Designing a minibinder against a Chloroflexota PH domain-containing protein

The target, a PH domain-containing protein from a Chloroflexota bacterium: MNTPADHIAWVRTLIALSPVVAGHRIIRETVEETVAIYRYRVTLLDSSLLEMSERVAQRGTGVVVTKYSFHWQDSSGNLIARWDTAPHHLSLPTFPHHIHDGGEANIQPHAQVSIADVLVEIARRLQERR

The starting binder, 92 residues long: SRKELLKKLLEEFKKEMEEALKKEYGEEIESYPEEILENVYDYIADEAYDEIIEELKEKGEYDKLSPKGIEKLYKELIKKGFELFEKYVLKR

A model of the two together, with the target as the first chain:
């Protein structure tokens, strides 16, 4: 991916191709030459909701995701998991990357994720609920 | 152009905010590695800028920005940067 717009196109393609996605809404989207930001609300097949947001900046010949939040909640609004980079936890070995798993207070180190990683993990967890 | 002025604004704001935060909170955060602090400063500067720009676009004021309006944004950006730093890092 070479530009912020290319990244946005890639994200939309992943959403369209994902086997767990029922639909999505654009809450916000700004695409400029060197920066893009978005917030999408994605409805999953089990009626849960994934709010995804990223800030993407041009760096040389490619792009860097400078912040992300992937907030997954059930149909009642309760947090299932959130992967994000808000700099609350400066001492984590994976700073700024972390996960809130099962509840806001359960904060754990986590490697950086893309939306592709998150959609794969969601699919895995939904299969475990059989 | 407005885009060029805003890019310069963002660069100058990031530098000024970092200096101001170090002056105000340096003793509270001096134990953290510089690489960690630089990530925090960049994150907060980007977020403050993005939030204020989105606010201007929602109000229909973004396309009407003048050089004088951009100077006023400086003060608002610094204030927002401190608020976000206190919220995220100092948990206030």
């Amino acid at each position: 991916m070479n530009t912020p717009a290319d990244h946005i196109a890639w994200v939309r393609t992943l959403i369209a191709l994902s086997p767990v996605v029922a639909g999505h809404r654009i809450i916000r989207e700004t695409v400029e030459e060197t920066v893009a930001i978005y917030r999408y609300r994605v409805t999953l097949l089990d009626s849960s909701l994934l709010e995804m947001s990223e800030r993407v900046a041009q760096r040389g010949t490619g792009v860097v995701v400078t912040k992300y939040s992937f907030h997954w909640q059930d149909s009642s609004g309760n947090l299932i998991a959130r992967w994000d980079t808000a700099p609350h936890h400066l001492s984590l070995p994976t700073f700024p990357h972390h996960i809130h798993d099962g509840g806001e207070a359960n904060i754990q180190p986590h490697a950086q994720v893309s939306i592709a990683d998150v959609l794969v993990e969601i699919a895995r967890r939904l299969q475990e609920r059989r | 152009s407005r885009k060029e002025l805003l890019k310069k604004l963002l660069e100058e704001f990031k530098k000024e905010m970092e200096e101001a935060l170090k002056k105000e909170y340096g003793e509270e955060i001096e134990s953290y590695p510089e690489e960690i602090l630089e990530n925090v400063y960049d994150y907060i500067a980007d977020e403050a800028y993005d939030e204020i720009i989105e606010e201007l676009k929602e109000k229909g004021e973004y396309d009407k920005l003048s050089p004088k309006g951009i100077e006023k944004l400086y003060k608002e950006l610094i204030k927002k940067g401190f608020e976000l730093f206190e919220k995220y890092v100092l948990k206030r």

The site spans the target's strands, which supply Arg55 and Lys67, and its loops, which supply Glu32, Thr85 through Leu90, Phe95 and Pro96. The binder meets it mainly with its second helix and the end of its third. All structures and outcomes here are computed, not measured. Each mutant is made from and compared with the best design so far, the incumbent.

1. Is the binder worse with lysine in place of Leu6, phenylalanine in place of Tyr32, serine in place of Asn39 and lysine in place of Val89? Yes, it is predicted to bind far worse. Originally, Tyr32 and Val89 touch the target's Leu90, Asn39 meets its Phe95 and Pro96, and Leu6 has no lasting contact. The mutant cannot be placed reliably on the target, and no single substitution can be blamed.

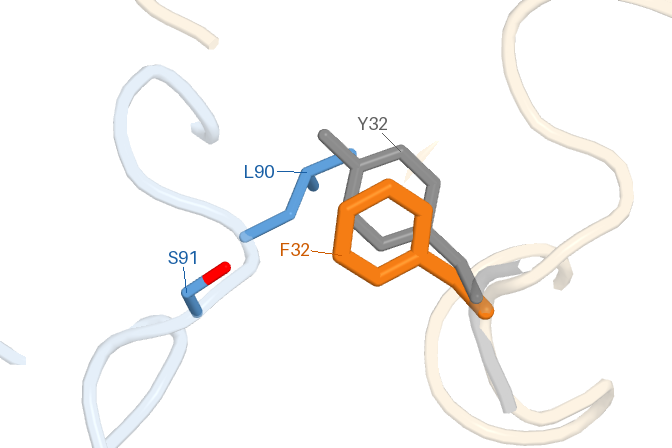
Phenylalanine in place of Tyr32 near the target's Leu90 and Ser91, with the old side chain gray, the new orange and target residues blue. These views use one predicted model apiece and draw its polar contacts as dashes; the text follows the consensus of the predictions, so the two can differ.

2. Would threonine in place of Ile36 make the binder hold on more firmly? No, about as firmly, by prediction. Both side chains rest against the target's Leu90 and Phe95, so this second-helix position apparently tolerates a smaller, more polar residue. The incumbent stays.

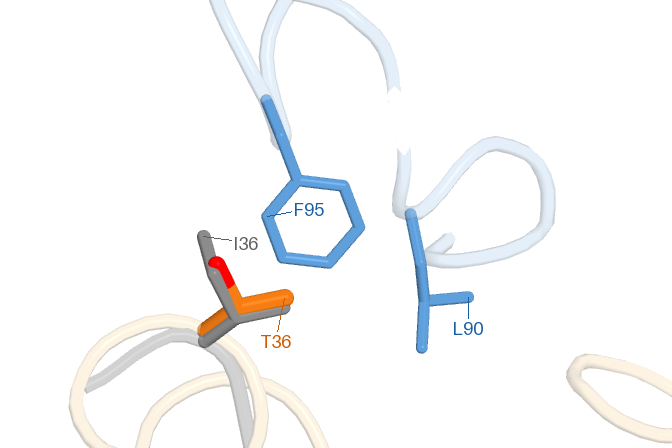
Threonine in place of Ile36, with the target's Leu90 and Phe95.

3. Does phenylalanine in place of Lys87 deserve priority? Yes, predicted binding rises, and this mutant becomes the incumbent. On the third helix, lysine only grazes the target's His88, whereas phenylalanine lies against it. The binder's Asp50 also gains contact with the target's Ile37. The ring contact may help, as might simply removing the lysine.

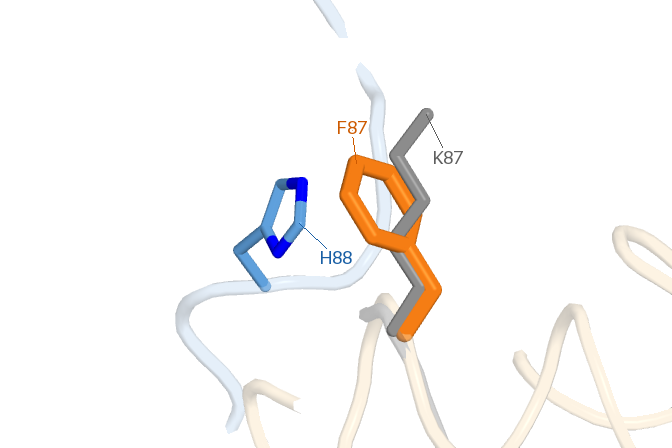
Phenylalanine in place of Lys87, with the target's His88.

4. Glutamate in place of Val89: keep or toss? Toss; predicted binding is far worse. Valine, late in the third helix, nestles against the target's Leu90, while glutamate finds no lasting partner. A charged group probably suits this greasy spot poorly.

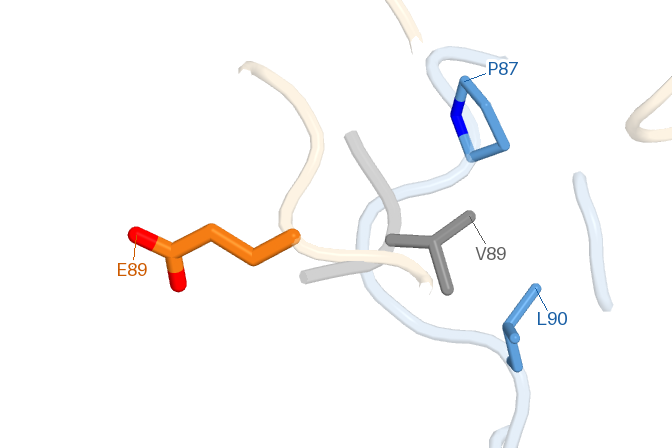
Glutamate in place of Val89, with the target's Pro87 and Leu90.

5. Is the binder worse with phenylalanine in place of Tyr32, serine in place of Asn39, arginine in place of Tyr43 and tryptophan in place of Tyr88? Yes, far worse in the prediction. The new rings keep their predecessors' partners, but serine loses the target's Pro96 and only brushes its Phe95. Arginine hydrogen-bonds to the target's Thr85 backbone, yet gives up Ala86 and brings positive charge near Lys67. Repulsion and lost packing are plausible causes, though neither is isolated.

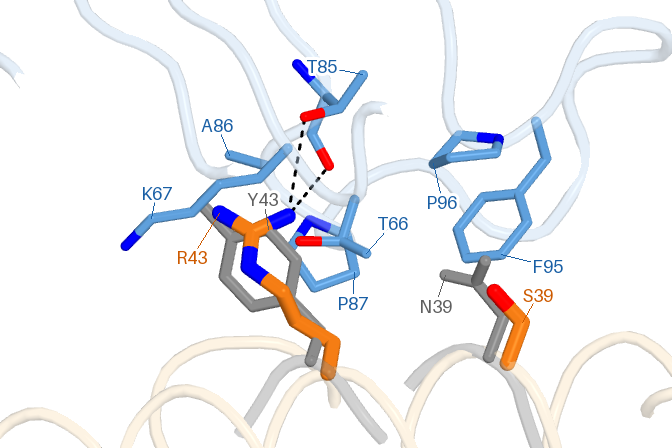
Arginine in place of Tyr43 and serine in place of Asn39, with target residues including Lys67, Thr85, Phe95 and Pro96.

6. Would isoleucine in place of Asn39 give a firmer hold? Yes, predicted binding is firmer, making this the incumbent. Both residues reach from the second helix to the target's Phe95 and Pro96, but a hydrocarbon side chain likely suits those nonpolar rings better than an amide does. The binder's Asp50 also settles against the target's Arg55.

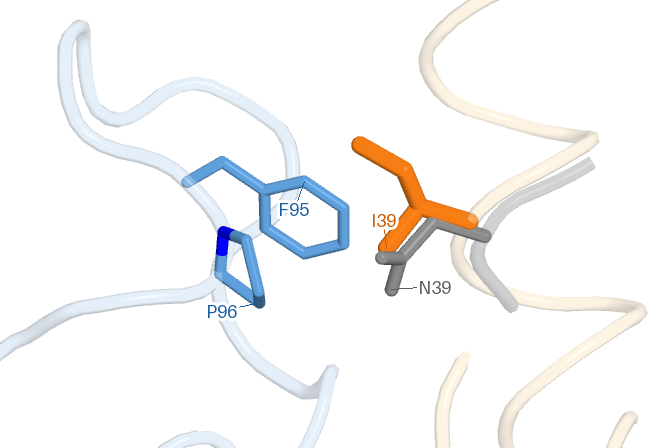
Isoleucine in place of Asn39, with the target's Phe95 and Pro96.

7. Should priority go to a mutant with valine in place of Leu6, threonine in place of Ile36, leucine in place of Glu54 and phenylalanine in place of the binder's Leu90? Yes, predicted binding rises, and all four enter the incumbent. Binder positions 6 and 90 make no lasting target contact before or after, and position 36 keeps its partners. Position 54 trades a salt bridge with the target's Arg28 for packing against its Glu32 and Ile37. The binder's Tyr49 and Asp50 gain hydrogen bonds to the target's Glu32 and Arg28, respectively, while its Lys91 loses one to the target's His88. This mutant alone cannot apportion the credit.

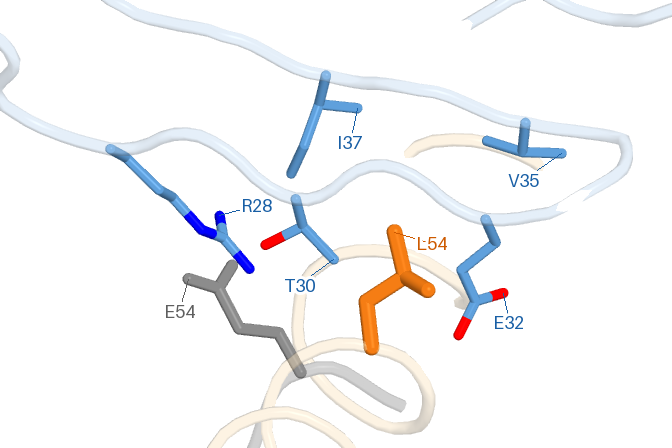
Leucine in place of Glu54, with the target's Arg28, Glu32 and Ile37 and the old binder overlaid on the new pose.

8. Glutamate in place of Leu54: keep or toss? Toss; computed binding worsens. The restored glutamate leaves the target's Glu32 and Ile37 and only skims its Arg28, and the new hydrogen bonds from the binder's Tyr49 and Asp50 disappear. This reversal suggests that leucine contributes to the preceding gain, probably by covering Ile37 without putting an acid near Glu32.

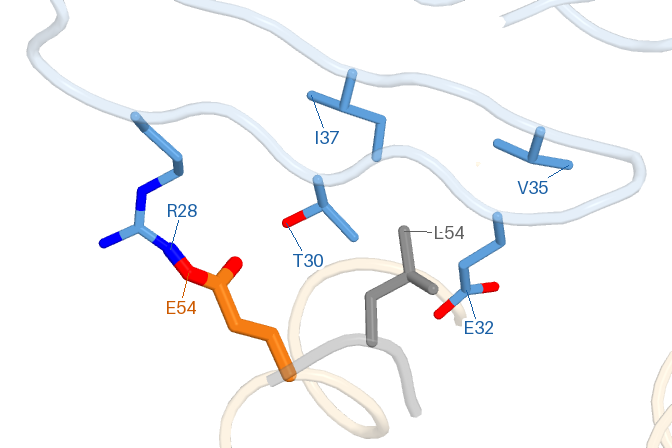
Glutamate in place of Leu54, with the target's Arg28, Glu32 and Ile37.

9. Is the binder worse with leucine in place of Tyr32, arginine in place of Tyr43, glutamate in place of Asp46 and tyrosine in place of Lys91? Yes, it is predicted to bind worse. Leucine retains the target's Leu90, glutamate keeps the Arg55 salt bridge and adds Thr66, and tyrosine hydrogen-bonds to His88. However, arginine again crowds the target's Lys67 with like charge, and the binder's Val40 loses the target's Leu90 and Phe95. These costs may outweigh the added hydrogen bonds.

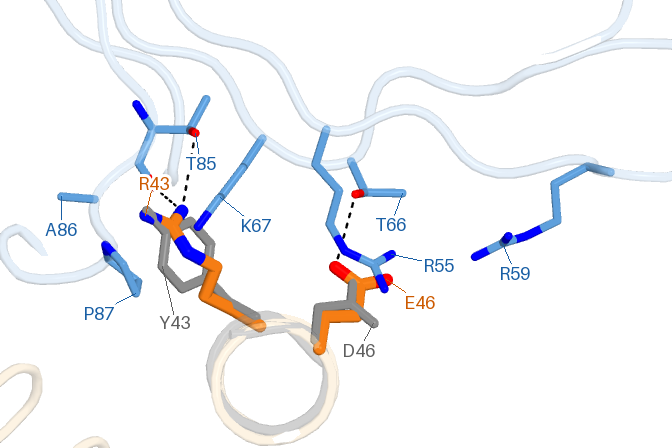
Arginine in place of Tyr43 and glutamate in place of Asp46, with target residues including Arg55, Thr66, Lys67 and Thr85.

10. Would threonine in place of Lys3 tighten the hold? No, predicted binding is about the same, and the incumbent stays. The first helix loses its salt bridge with the target's Glu33, which suggests that this pairing contributes little.

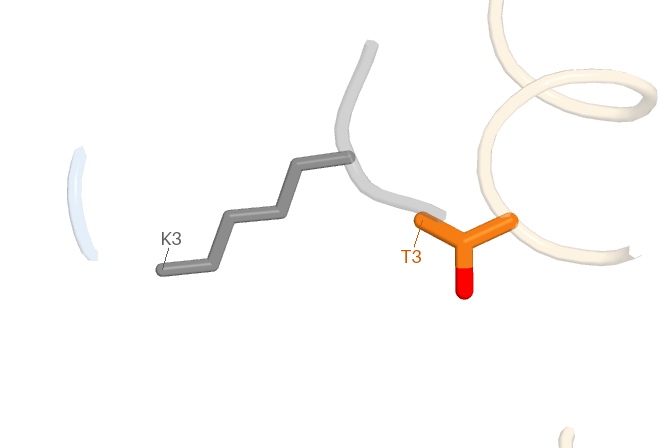
Threonine in place of Lys3, with the old binder overlaid on the new pose and no target residue near enough to draw.

11. Does arginine in place of Glu47 deserve priority? No, predicted binding falls. Glutamate, midway along the second helix, forms a salt bridge with the target's Lys67. Arginine puts a positive charge there instead, presumably turning attraction into repulsion.

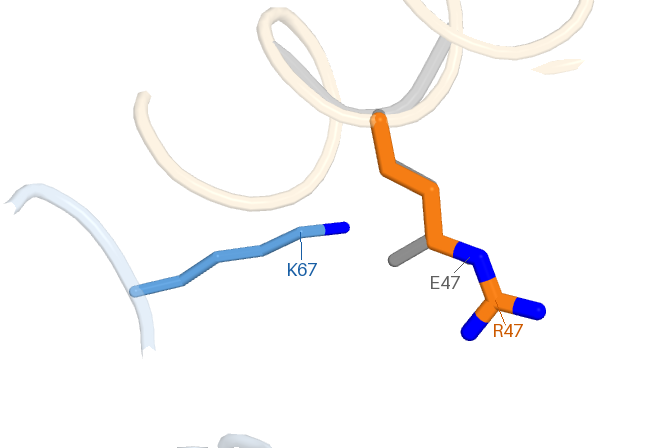
Arginine in place of Glu47, with the target's Lys67.

12. Leucine in place of Lys3: keep or toss? Either; predicted binding is about the same, so the incumbent remains. The salt bridge to the target's Glu33 goes again, as does the hydrogen bond from the binder's Tyr49 to the target's Glu32. Neither appears essential.

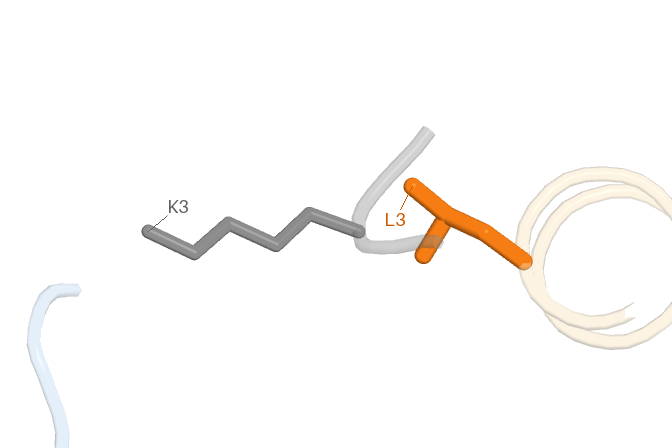
Leucine in place of Lys3, with the old binder overlaid on the new pose and no target residue near enough to draw.

13. Is the binder worse with phenylalanine in place of Leu37, glutamate in place of Asp46, methionine in place of Leu54 and phenylalanine in place of Tyr88? Yes, predicted binding is far worse. Phe37 meets the target's Leu90 more fully, Glu46 adds its Thr66 and Met54 adds its Thr30, while Phe88 loses its Ala86. The binder's Val40, Tyr43 and Lys57 also shed contacts. This mixture does not readily explain so large a drop.

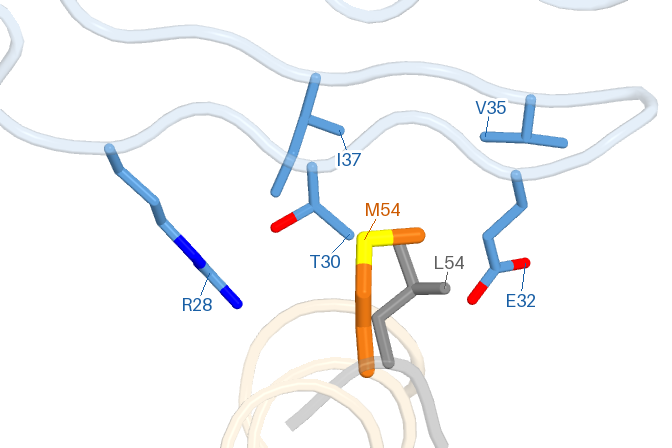
Methionine in place of Leu54, with the target's Thr30, Glu32 and Ile37.

14. Would asparagine in place of Asp50 give a firmer hold? No, the predicted hold is far weaker. Asparagine keeps the backbone hydrogen bond with the target's Arg28 but loses both the salt bridge and the packing with its Arg55. The binder's Tyr49 and Leu54 also part from the target's Glu32. Since the two side chains are similar in shape, the negative charge probably matters most.

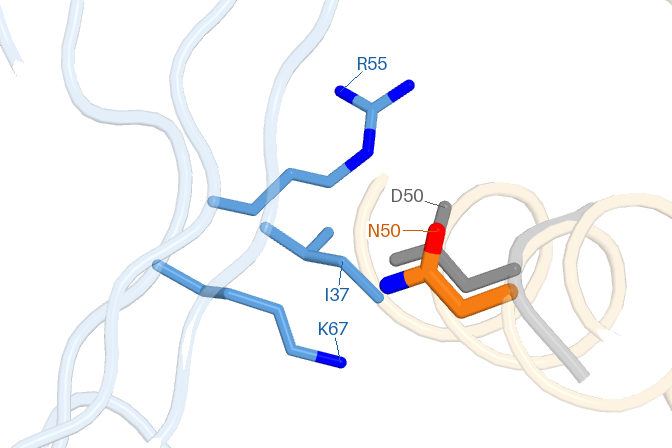
Asparagine in place of Asp50, with the target's Ile37, Arg55 and Lys67.

15. Does serine in place of Phe87 deserve priority? Not particularly; predicted binding is about unchanged, and the incumbent stays. Serine scarcely reaches the target's His88, so the ring contact looks dispensable here. The earlier gain at this position may owe more to removing lysine.

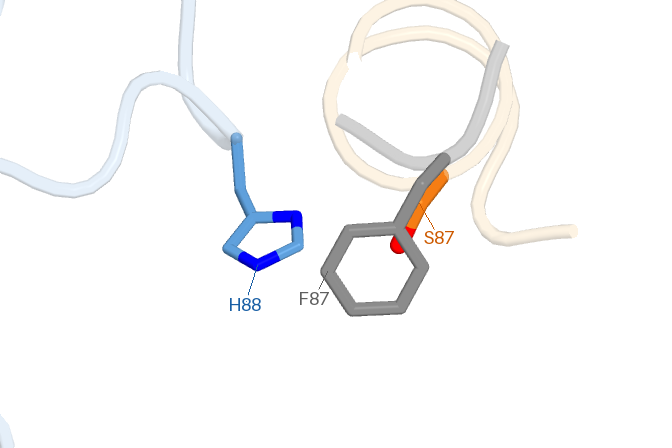
Serine in place of Phe87, with the target's His88.

16. Histidine in place of Lys3, isoleucine in place of Tyr43, tyrosine in place of Leu54 and serine in place of Phe87: keep or toss? Toss; predicted binding worsens. Histidine loses the target's Glu33 and serine loosens from its His88, losses tolerated separately before. Tyr54 adds the target's Thr30. Ile43 keeps the target's Pro87 and gains Pro96 but leaves Lys67, Thr85 and Ala86, and the binder's Glu47 loses its salt bridge. Positions 43 and 54 are the likelier causes, though they cannot be separated.

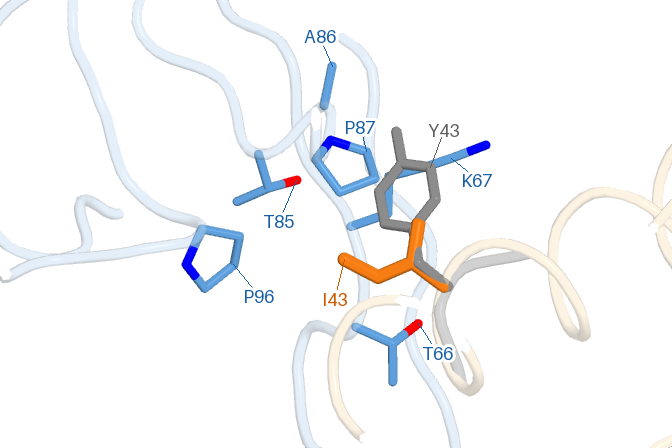
Isoleucine in place of Tyr43, with target residues including Lys67, Pro87 and Pro96.

The best design is mutant 7, predicted to bind far better than the start. It carries Val6, Thr36, Ile39, Leu54, Phe87 and Phe90: SRKELVKKLLEEFKKEMEEALKKEYGEEIESYPEETLEIVYDYIADEAYDEIILELKEKGEYDKLSPKGIEKLYKELIKKGFELFEFYVFKR

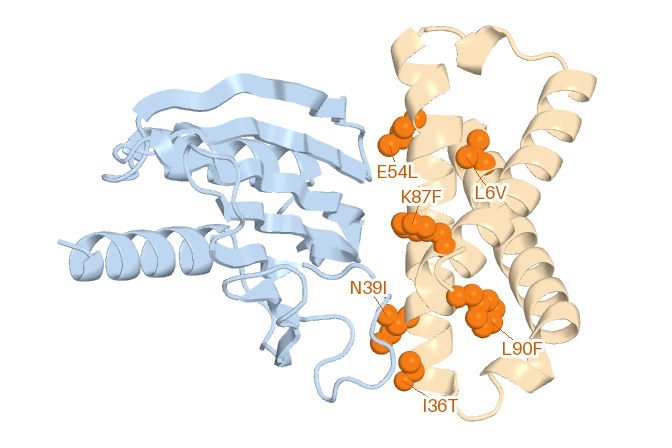
The final complex, with the target pale blue, the binder pale orange and side chains differing from the start as orange spheres.

What does this target want from a binder? The predictions favor a second helix that offers acids to the target's basic residues, above all Asp50 to Arg55, and Glu47 to Lys67. They also favor nonpolar side chains: Ile39 against the target's Phe95 and Pro96, Leu54 against its Ile37, and Val89 against its Leu90. The binder's Tyr43 and Tyr88 cover the target's loop around Pro87 and seem worth retaining, though they are changed only in combinations. Binder positions 3, 36 and 87 allow some latitude. The predictions disfavor neutralizing Asp50, placing positive charge beside the target's Lys67, and putting glutamate at binder position 54 or 89.